# Side-chain swaps in a nanobody against a DUF2188 protein

The target was a bacterial DUF2188 domain-containing protein.

Target sequence: MSKQGQHVVPSERGWSVRKAGSSRASSNHATQQEAIAAATTLARNQRTELYIHGRDGRIRERNSYGNDPHPPKG

Starting nanobody: QLQLVESGGGLVQAGGSMRLSCAASGSSSDDSMGWHRQAPGKQRELVAAIYLDAPNYDDSVKGRFTISRDNTKNTVYLQMNSLKVEDTAVYYCARIVFTGDRDYVYWGQGTQVTVSS

All structures and effects on binding described here were predicted by computer rather than measured.

## 1. N56Y

Swapping the binder's CDR2 residue Asn56 for tyrosine made the modelled interaction much weaker. Asn56 had rested against target Pro10, Ser11 and Arg55 and hydrogen-bonded to the Arg55 backbone. The variant could not be placed reliably, but a bulky ring probably could not reproduce the small amide's fit.

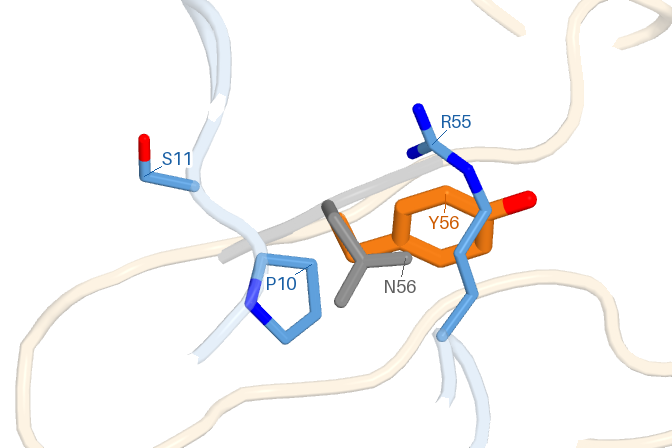
N56Y laid onto the earlier design's pose, with the old side chain gray, the new one orange, and target Pro10, Ser11 and Arg55 blue. In every panel, a dashed line is a polar contact in that particular model; the description keeps to bonds found in a majority of the models.

## 2. P55L

With leucine replacing Pro55 in CDR2, the modelled interface deteriorated sharply. Pro55 had formed a backbone-to-backbone hydrogen bond with target Glu12. Leucine gave no dependable pose, and its larger side chain may have hindered that close approach of the main chains.

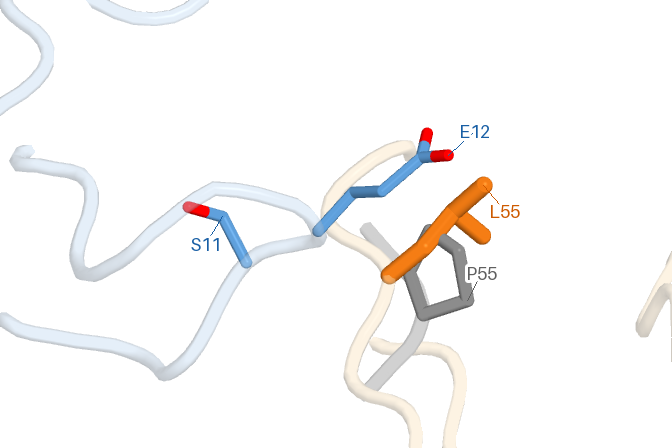
P55L beside target Ser11 and Glu12.

## 3. I96E

Glutamate in place of CDR3 residue Ile96 greatly weakened the modelled interaction. Isoleucine had lain against target Gly57 and Arg58, whereas the variant's position was uncertain. A nearby arginine does not guarantee a salt bridge, and burying a charge here may have been costly.

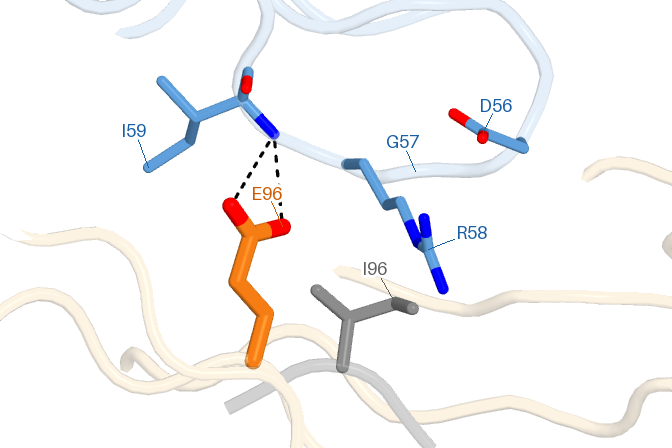
I96E with target Asp56, Gly57, Arg58 and Ile59.

## 4. I96S

Serine at the same binder position made the modelled interaction weaker. No trustworthy pose emerged, but such a small, polar side chain would probably cover less of target Gly57 and Arg58 than isoleucine had.

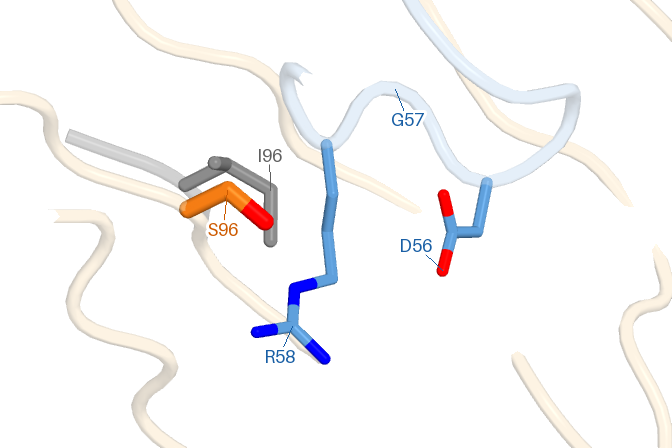
I96S near target Asp56, Gly57 and Arg58.

## 5. I96L

Changing binder Ile96 to leucine caused a large deterioration of the modelled interface, and the binding geometry was left unresolved. Leucine matches isoleucine in size and hydrophobicity but branches one carbon farther from the backbone. The fit against target Gly57 and Arg58 therefore seemed to depend on shape.

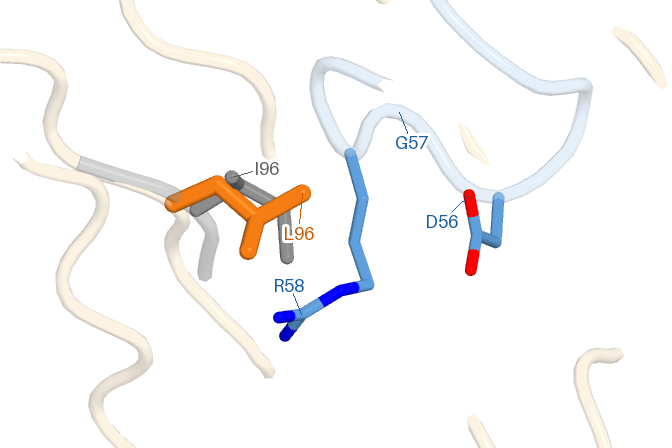
I96L alongside target Asp56, Gly57 and Arg58.

## 6. I96F

The modelled interaction got weaker when phenylalanine replaced binder Ile96, again without a reliable pose. Phenylalanine and serine cost less than leucine and glutamate, an order that neither size nor polarity explained. Together, these variants suggested a specific preference for isoleucine beside target Gly57 and Arg58.

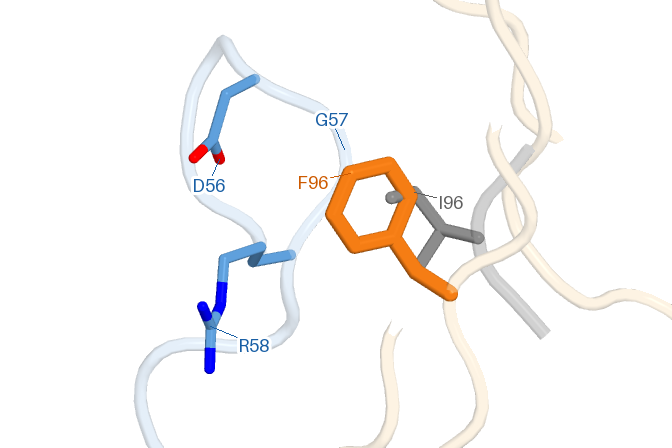
I96F next to target Asp56, Gly57 and Arg58.

## 7. A49N

Asparagine in place of CDR2 residue Ala49 left the modelled interaction about the same. Alanine had touched target Asp56, while asparagine hydrogen-bonded to the backbones of target Arg55 and Asp56. Contacts also appeared with target Lys3 and His7, but the binder's framework residue Leu46 lost its hold on Arg55 and Asp56. Gains and losses may have cancelled, and the starting design remained the running best.

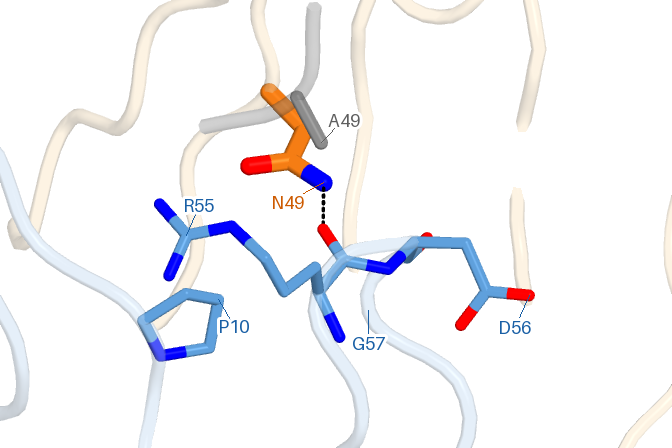
A49N with target Pro10, Arg55, Asp56 and Gly57.

## 8. L52Y

Swapping Leu52 in CDR2 for tyrosine improved the modelled interface. Leucine had only grazed target Arg18 and Ser22, whereas tyrosine settled against Arg18. An aromatic ring offers a broad face to arginine's flat, charged end, which may explain the gain. This variant became the running best.

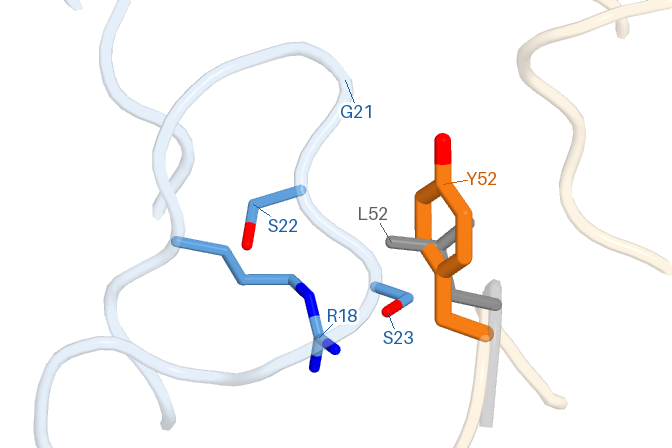
L52Y beside target Arg18, Gly21, Ser22 and Ser23.

## 9. Y51H

Histidine in place of the binder's CDR2 residue Tyr51 made the modelled interaction far weaker. Tyrosine had spanned Val9, Arg18 and His53 on the target's strands. The variant had no credible placement, and its smaller, more polar ring probably filled this site poorly.

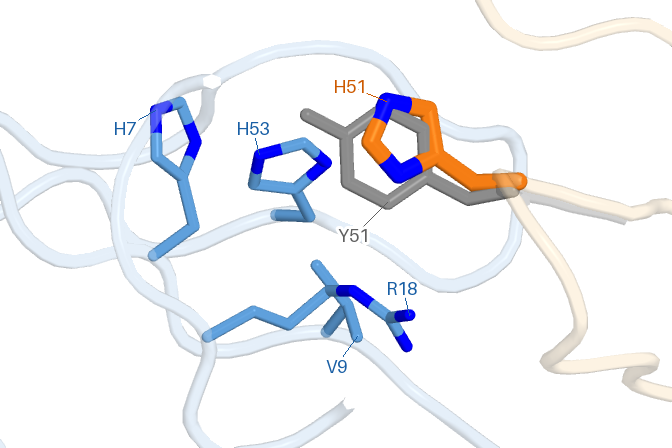
Y51H laid onto the earlier design's pose, with target His7, Val9, Arg18 and His53.

## 10. D101E

Lengthening CDR3 residue Asp101 to glutamate left the modelled interaction essentially unchanged. The backbone of Asp101 had hydrogen-bonded to target Arg62, which Glu101 merely brushed. That bond apparently contributed little, and the swap was not kept.

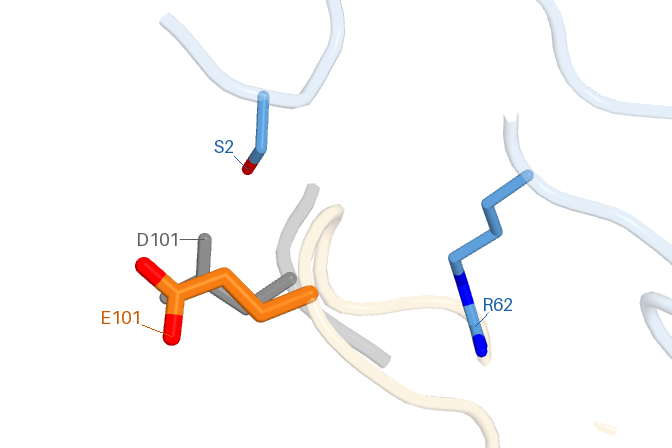
D101E near target Ser2 and Arg62.

## 11. F98H

When histidine replaced Phe98 in CDR3, the modelled interaction became much stronger. Histidine preserved the ring contacts with target His53 and Ile59 and added a hydrogen bond to the backbone of target Gly57, something a phenyl ring cannot provide.

The surrounding contacts changed too. The backbones of binder Thr99 and Arg102 gained hydrogen bonds to target Arg62, and binder Asp103 moved its salt bridge from target Arg58 to Arg62. Binder Gly100 lost its backbone bond to target Tyr51. The benefit may have come from this wider rearrangement as well as from the polar ring itself. The running best now carried L52Y+F98H.

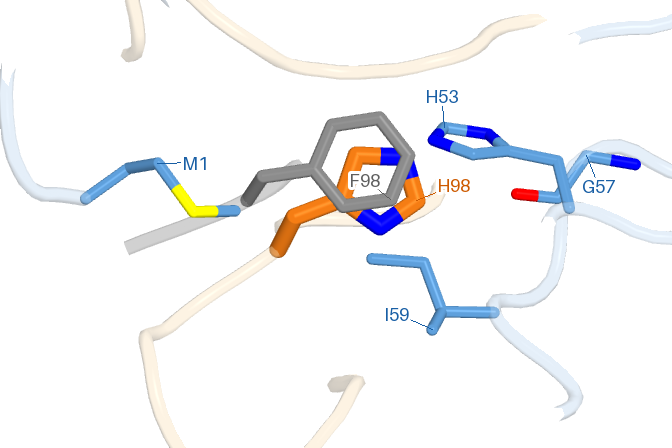
F98H with target Met1, His53, Gly57 and Ile59.

## 12. H98Y

Exchanging the binder's new His98 for tyrosine weakened the modelled interaction. Tyrosine still touched target His53 and Ile59 and bonded to the Gly57 backbone, so those contacts alone could not explain histidine's advantage.

Elsewhere, binder Ser32 lost contact with target Gly57, binder Tyr51 with target His53, and binder Thr99 its bond to target Arg62. Binder Asp101 met Arg62, while Asp103 paired again with target Arg58. Histidine's compact ring may have accommodated its neighbours better than either six-membered ring.

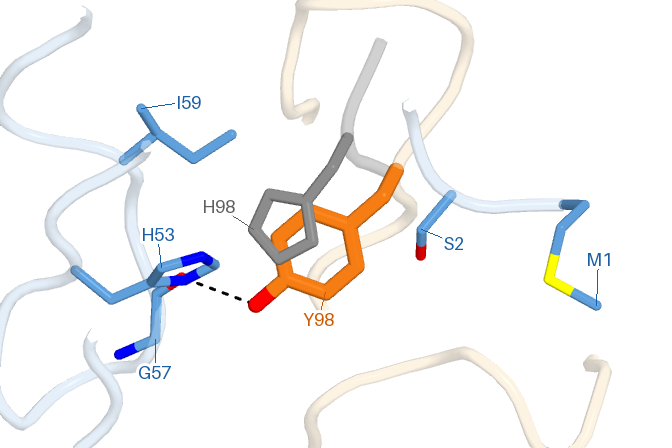
H98Y among target Met1, Ser2, His53, Gly57 and Ile59.

## 13. D53S

The modelled interface deteriorated when CDR2 residue Asp53 became serine. Aspartate had formed a salt bridge with target Arg18, whereas serine hydrogen-bonded to Arg18 and to the backbone of target Ser23. A neutral hydroxyl apparently could not make up for the lost charge pairing.

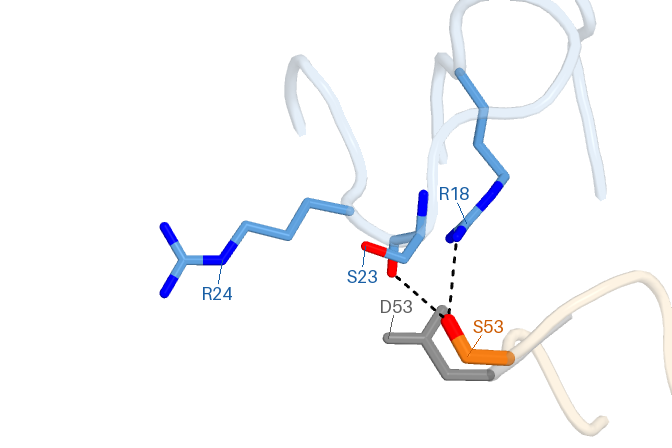
D53S beside target Arg18, Ser23 and Arg24.

## 14. P55A

Alanine in place of binder Pro55 strengthened the modelled interaction. The main-chain hydrogen bond to target Glu12 persisted, so the contacts offered no direct explanation. Removing proline's ring may have relaxed the backbone without introducing leucine's bulk. The running best became L52Y+P55A+F98H.

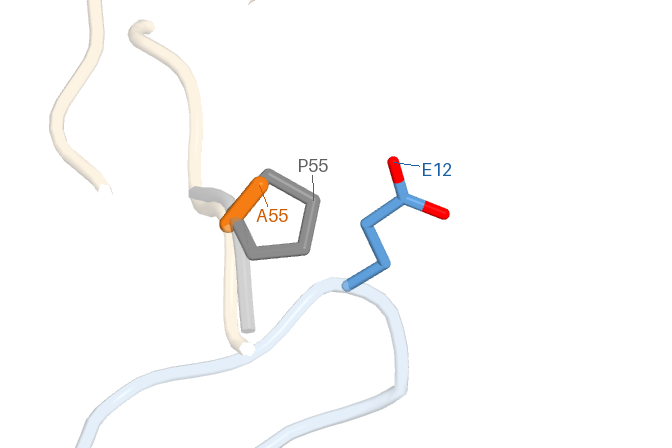
P55A next to target Glu12.

## 15. D103E

Extending CDR3 residue Asp103 to glutamate made the modelled interaction weaker. Both residues bonded to the backbone of target Ile59, but glutamate formed its salt bridge with target Arg58 instead of Arg62. Binder Thr99 also lost its bond to Arg62, and binder His98 gave up target His53 while gaining contacts with Lys3 and the Gly57 backbone. With charge unchanged, the extra length seemed to favor a poorer loop arrangement.

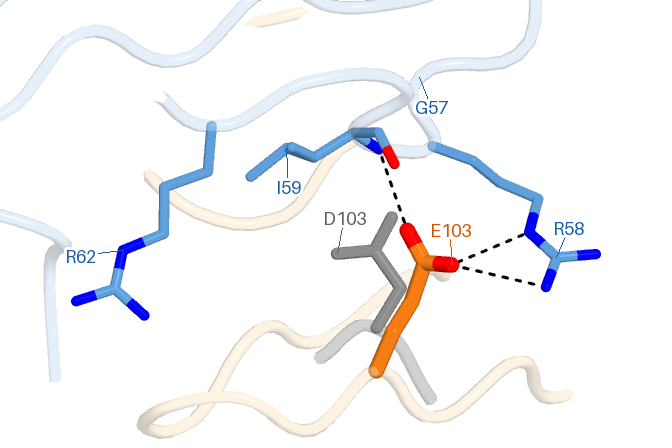
D103E with target Gly57, Arg58, Ile59 and Arg62.

## 16. G100Q

Glutamine in place of Gly100 in CDR3 made no appreciable difference to the modelled interaction. Glycine had only skimmed target Tyr51 and Arg62, while glutamine bonded to Arg62 through its own backbone. The added side chain appeared to offer little and was not carried forward.

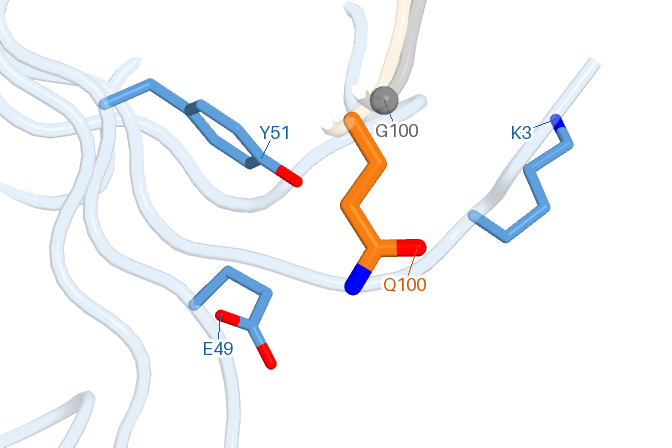
G100Q near target Lys3, Glu49 and Tyr51.

## 17. S32G

Reducing CDR1 residue Ser32 to glycine made the modelled interface deteriorate severely. Serine had nestled against target Gly57 and hydrogen-bonded to its backbone, whereas glycine made no lasting contact. Binder His98 also lost target His53, and binder Thr99 its bond to target Arg62. New contacts with target Arg55 and Arg58 did not compensate. Serine probably both gripped the target and helped to position CDR3.

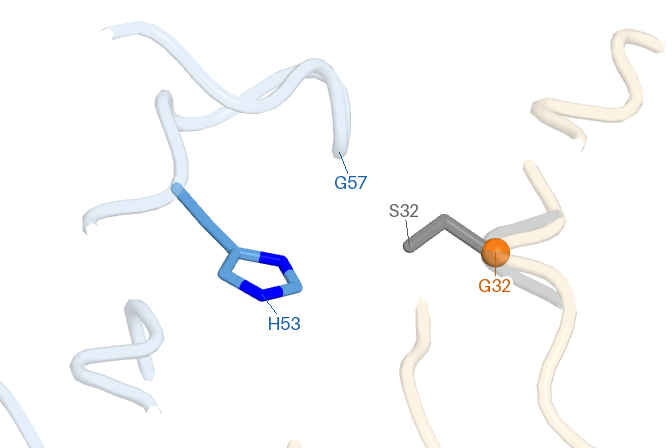
S32G beside target His53 and Gly57.

## 18. Y51F

With phenylalanine replacing binder Tyr51, the modelled interaction got weaker. Both rings touched target His7, Val9, Arg18 and His53. Binder Tyr52 gained contacts with target Arg18 and Gly21, but binder Ser32 lost its hydrogen bond to target Gly57. Taken with the histidine variant, this suggested that both the full-sized ring and its hydroxyl mattered, the latter perhaps indirectly.

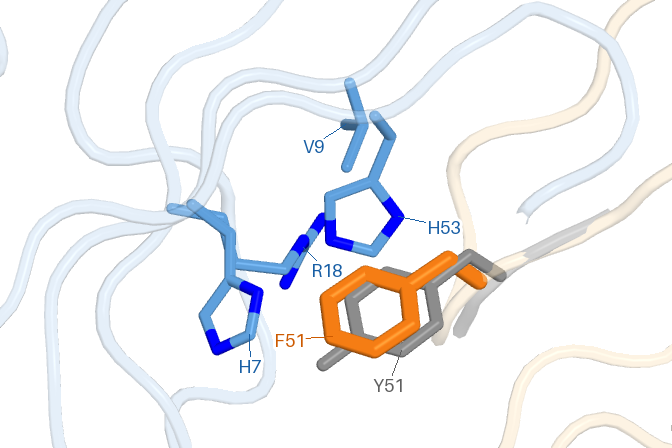
Y51F among target His7, Val9, Arg18 and His53.

## 19. G100D

Swapping binder Gly100 for aspartate left the modelled interaction roughly level. In place of glycine's glancing contacts, aspartate touched target Ser2 and used its backbone to hydrogen-bond with the Ser2 backbone and with target Arg62. As with glutamine, added contacts brought no clear predicted benefit, and the running best stood.

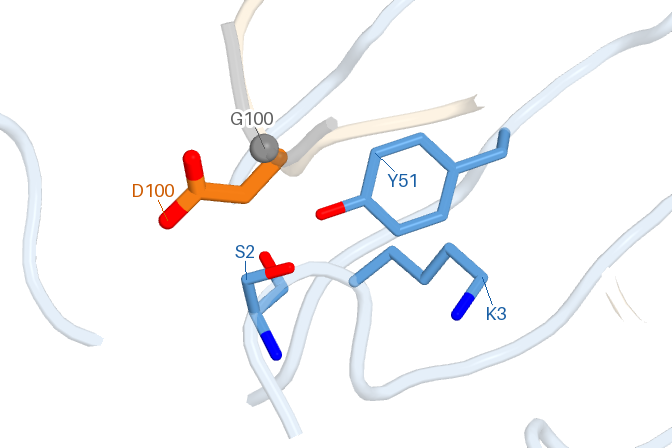
G100D with target Ser2, Lys3 and Tyr51.

## The overall best design

The best design carried L52Y+P55A+F98H. Its modelled interaction was much stronger than that of the starting nanobody, and its interface was predicted with confidence.

Final sequence: QLQLVESGGGLVQAGGSMRLSCAASGSSSDDSMGWHRQAPGKQRELVAAIYYDAANYDDSVKGRFTISRDNTKNTVYLQMNSLKVEDTAVYYCARIVHTGDRDYVYWGQGTQVTVSS

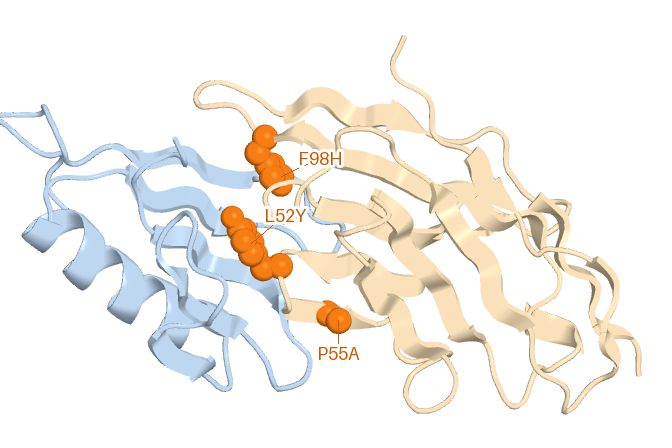
The whole final complex, with the target pale blue, the binder pale orange, and the side chains of L52Y+P55A+F98H as orange spheres.

## What this target wants from a binder

The predictions favored a close fit around the target loop from Arg55 to Ile59. The binder's small polar Ser32 and Asn56 bonded to its backbone, β-branched Ile96 lay against it, and compact His98 reached both Ile59 and target His53. In CDR3, the short acid Asp103 was preferred, paired with target Arg62.

In CDR2, the predictions favored Tyr51 across the target's strands, Asp53 opposite target Arg18, and a small alanine at position 55 beside target Glu12. Tyrosine was preferred to leucine at binder position 52, although in the final model it lay against target Gly21 and Ser22, so its benefit may not depend on Arg18.

The predictions argued against adding bulk at binder positions 55, 56 and 98, replacing Tyr51 or Ile96, stripping Ser32 of its side chain, neutralizing Asp53 or lengthening Asp103. Binder positions 49, 100 and 101 tolerated the swaps tried, but extra hydrogen bonds alone did not make the modelled interaction stronger.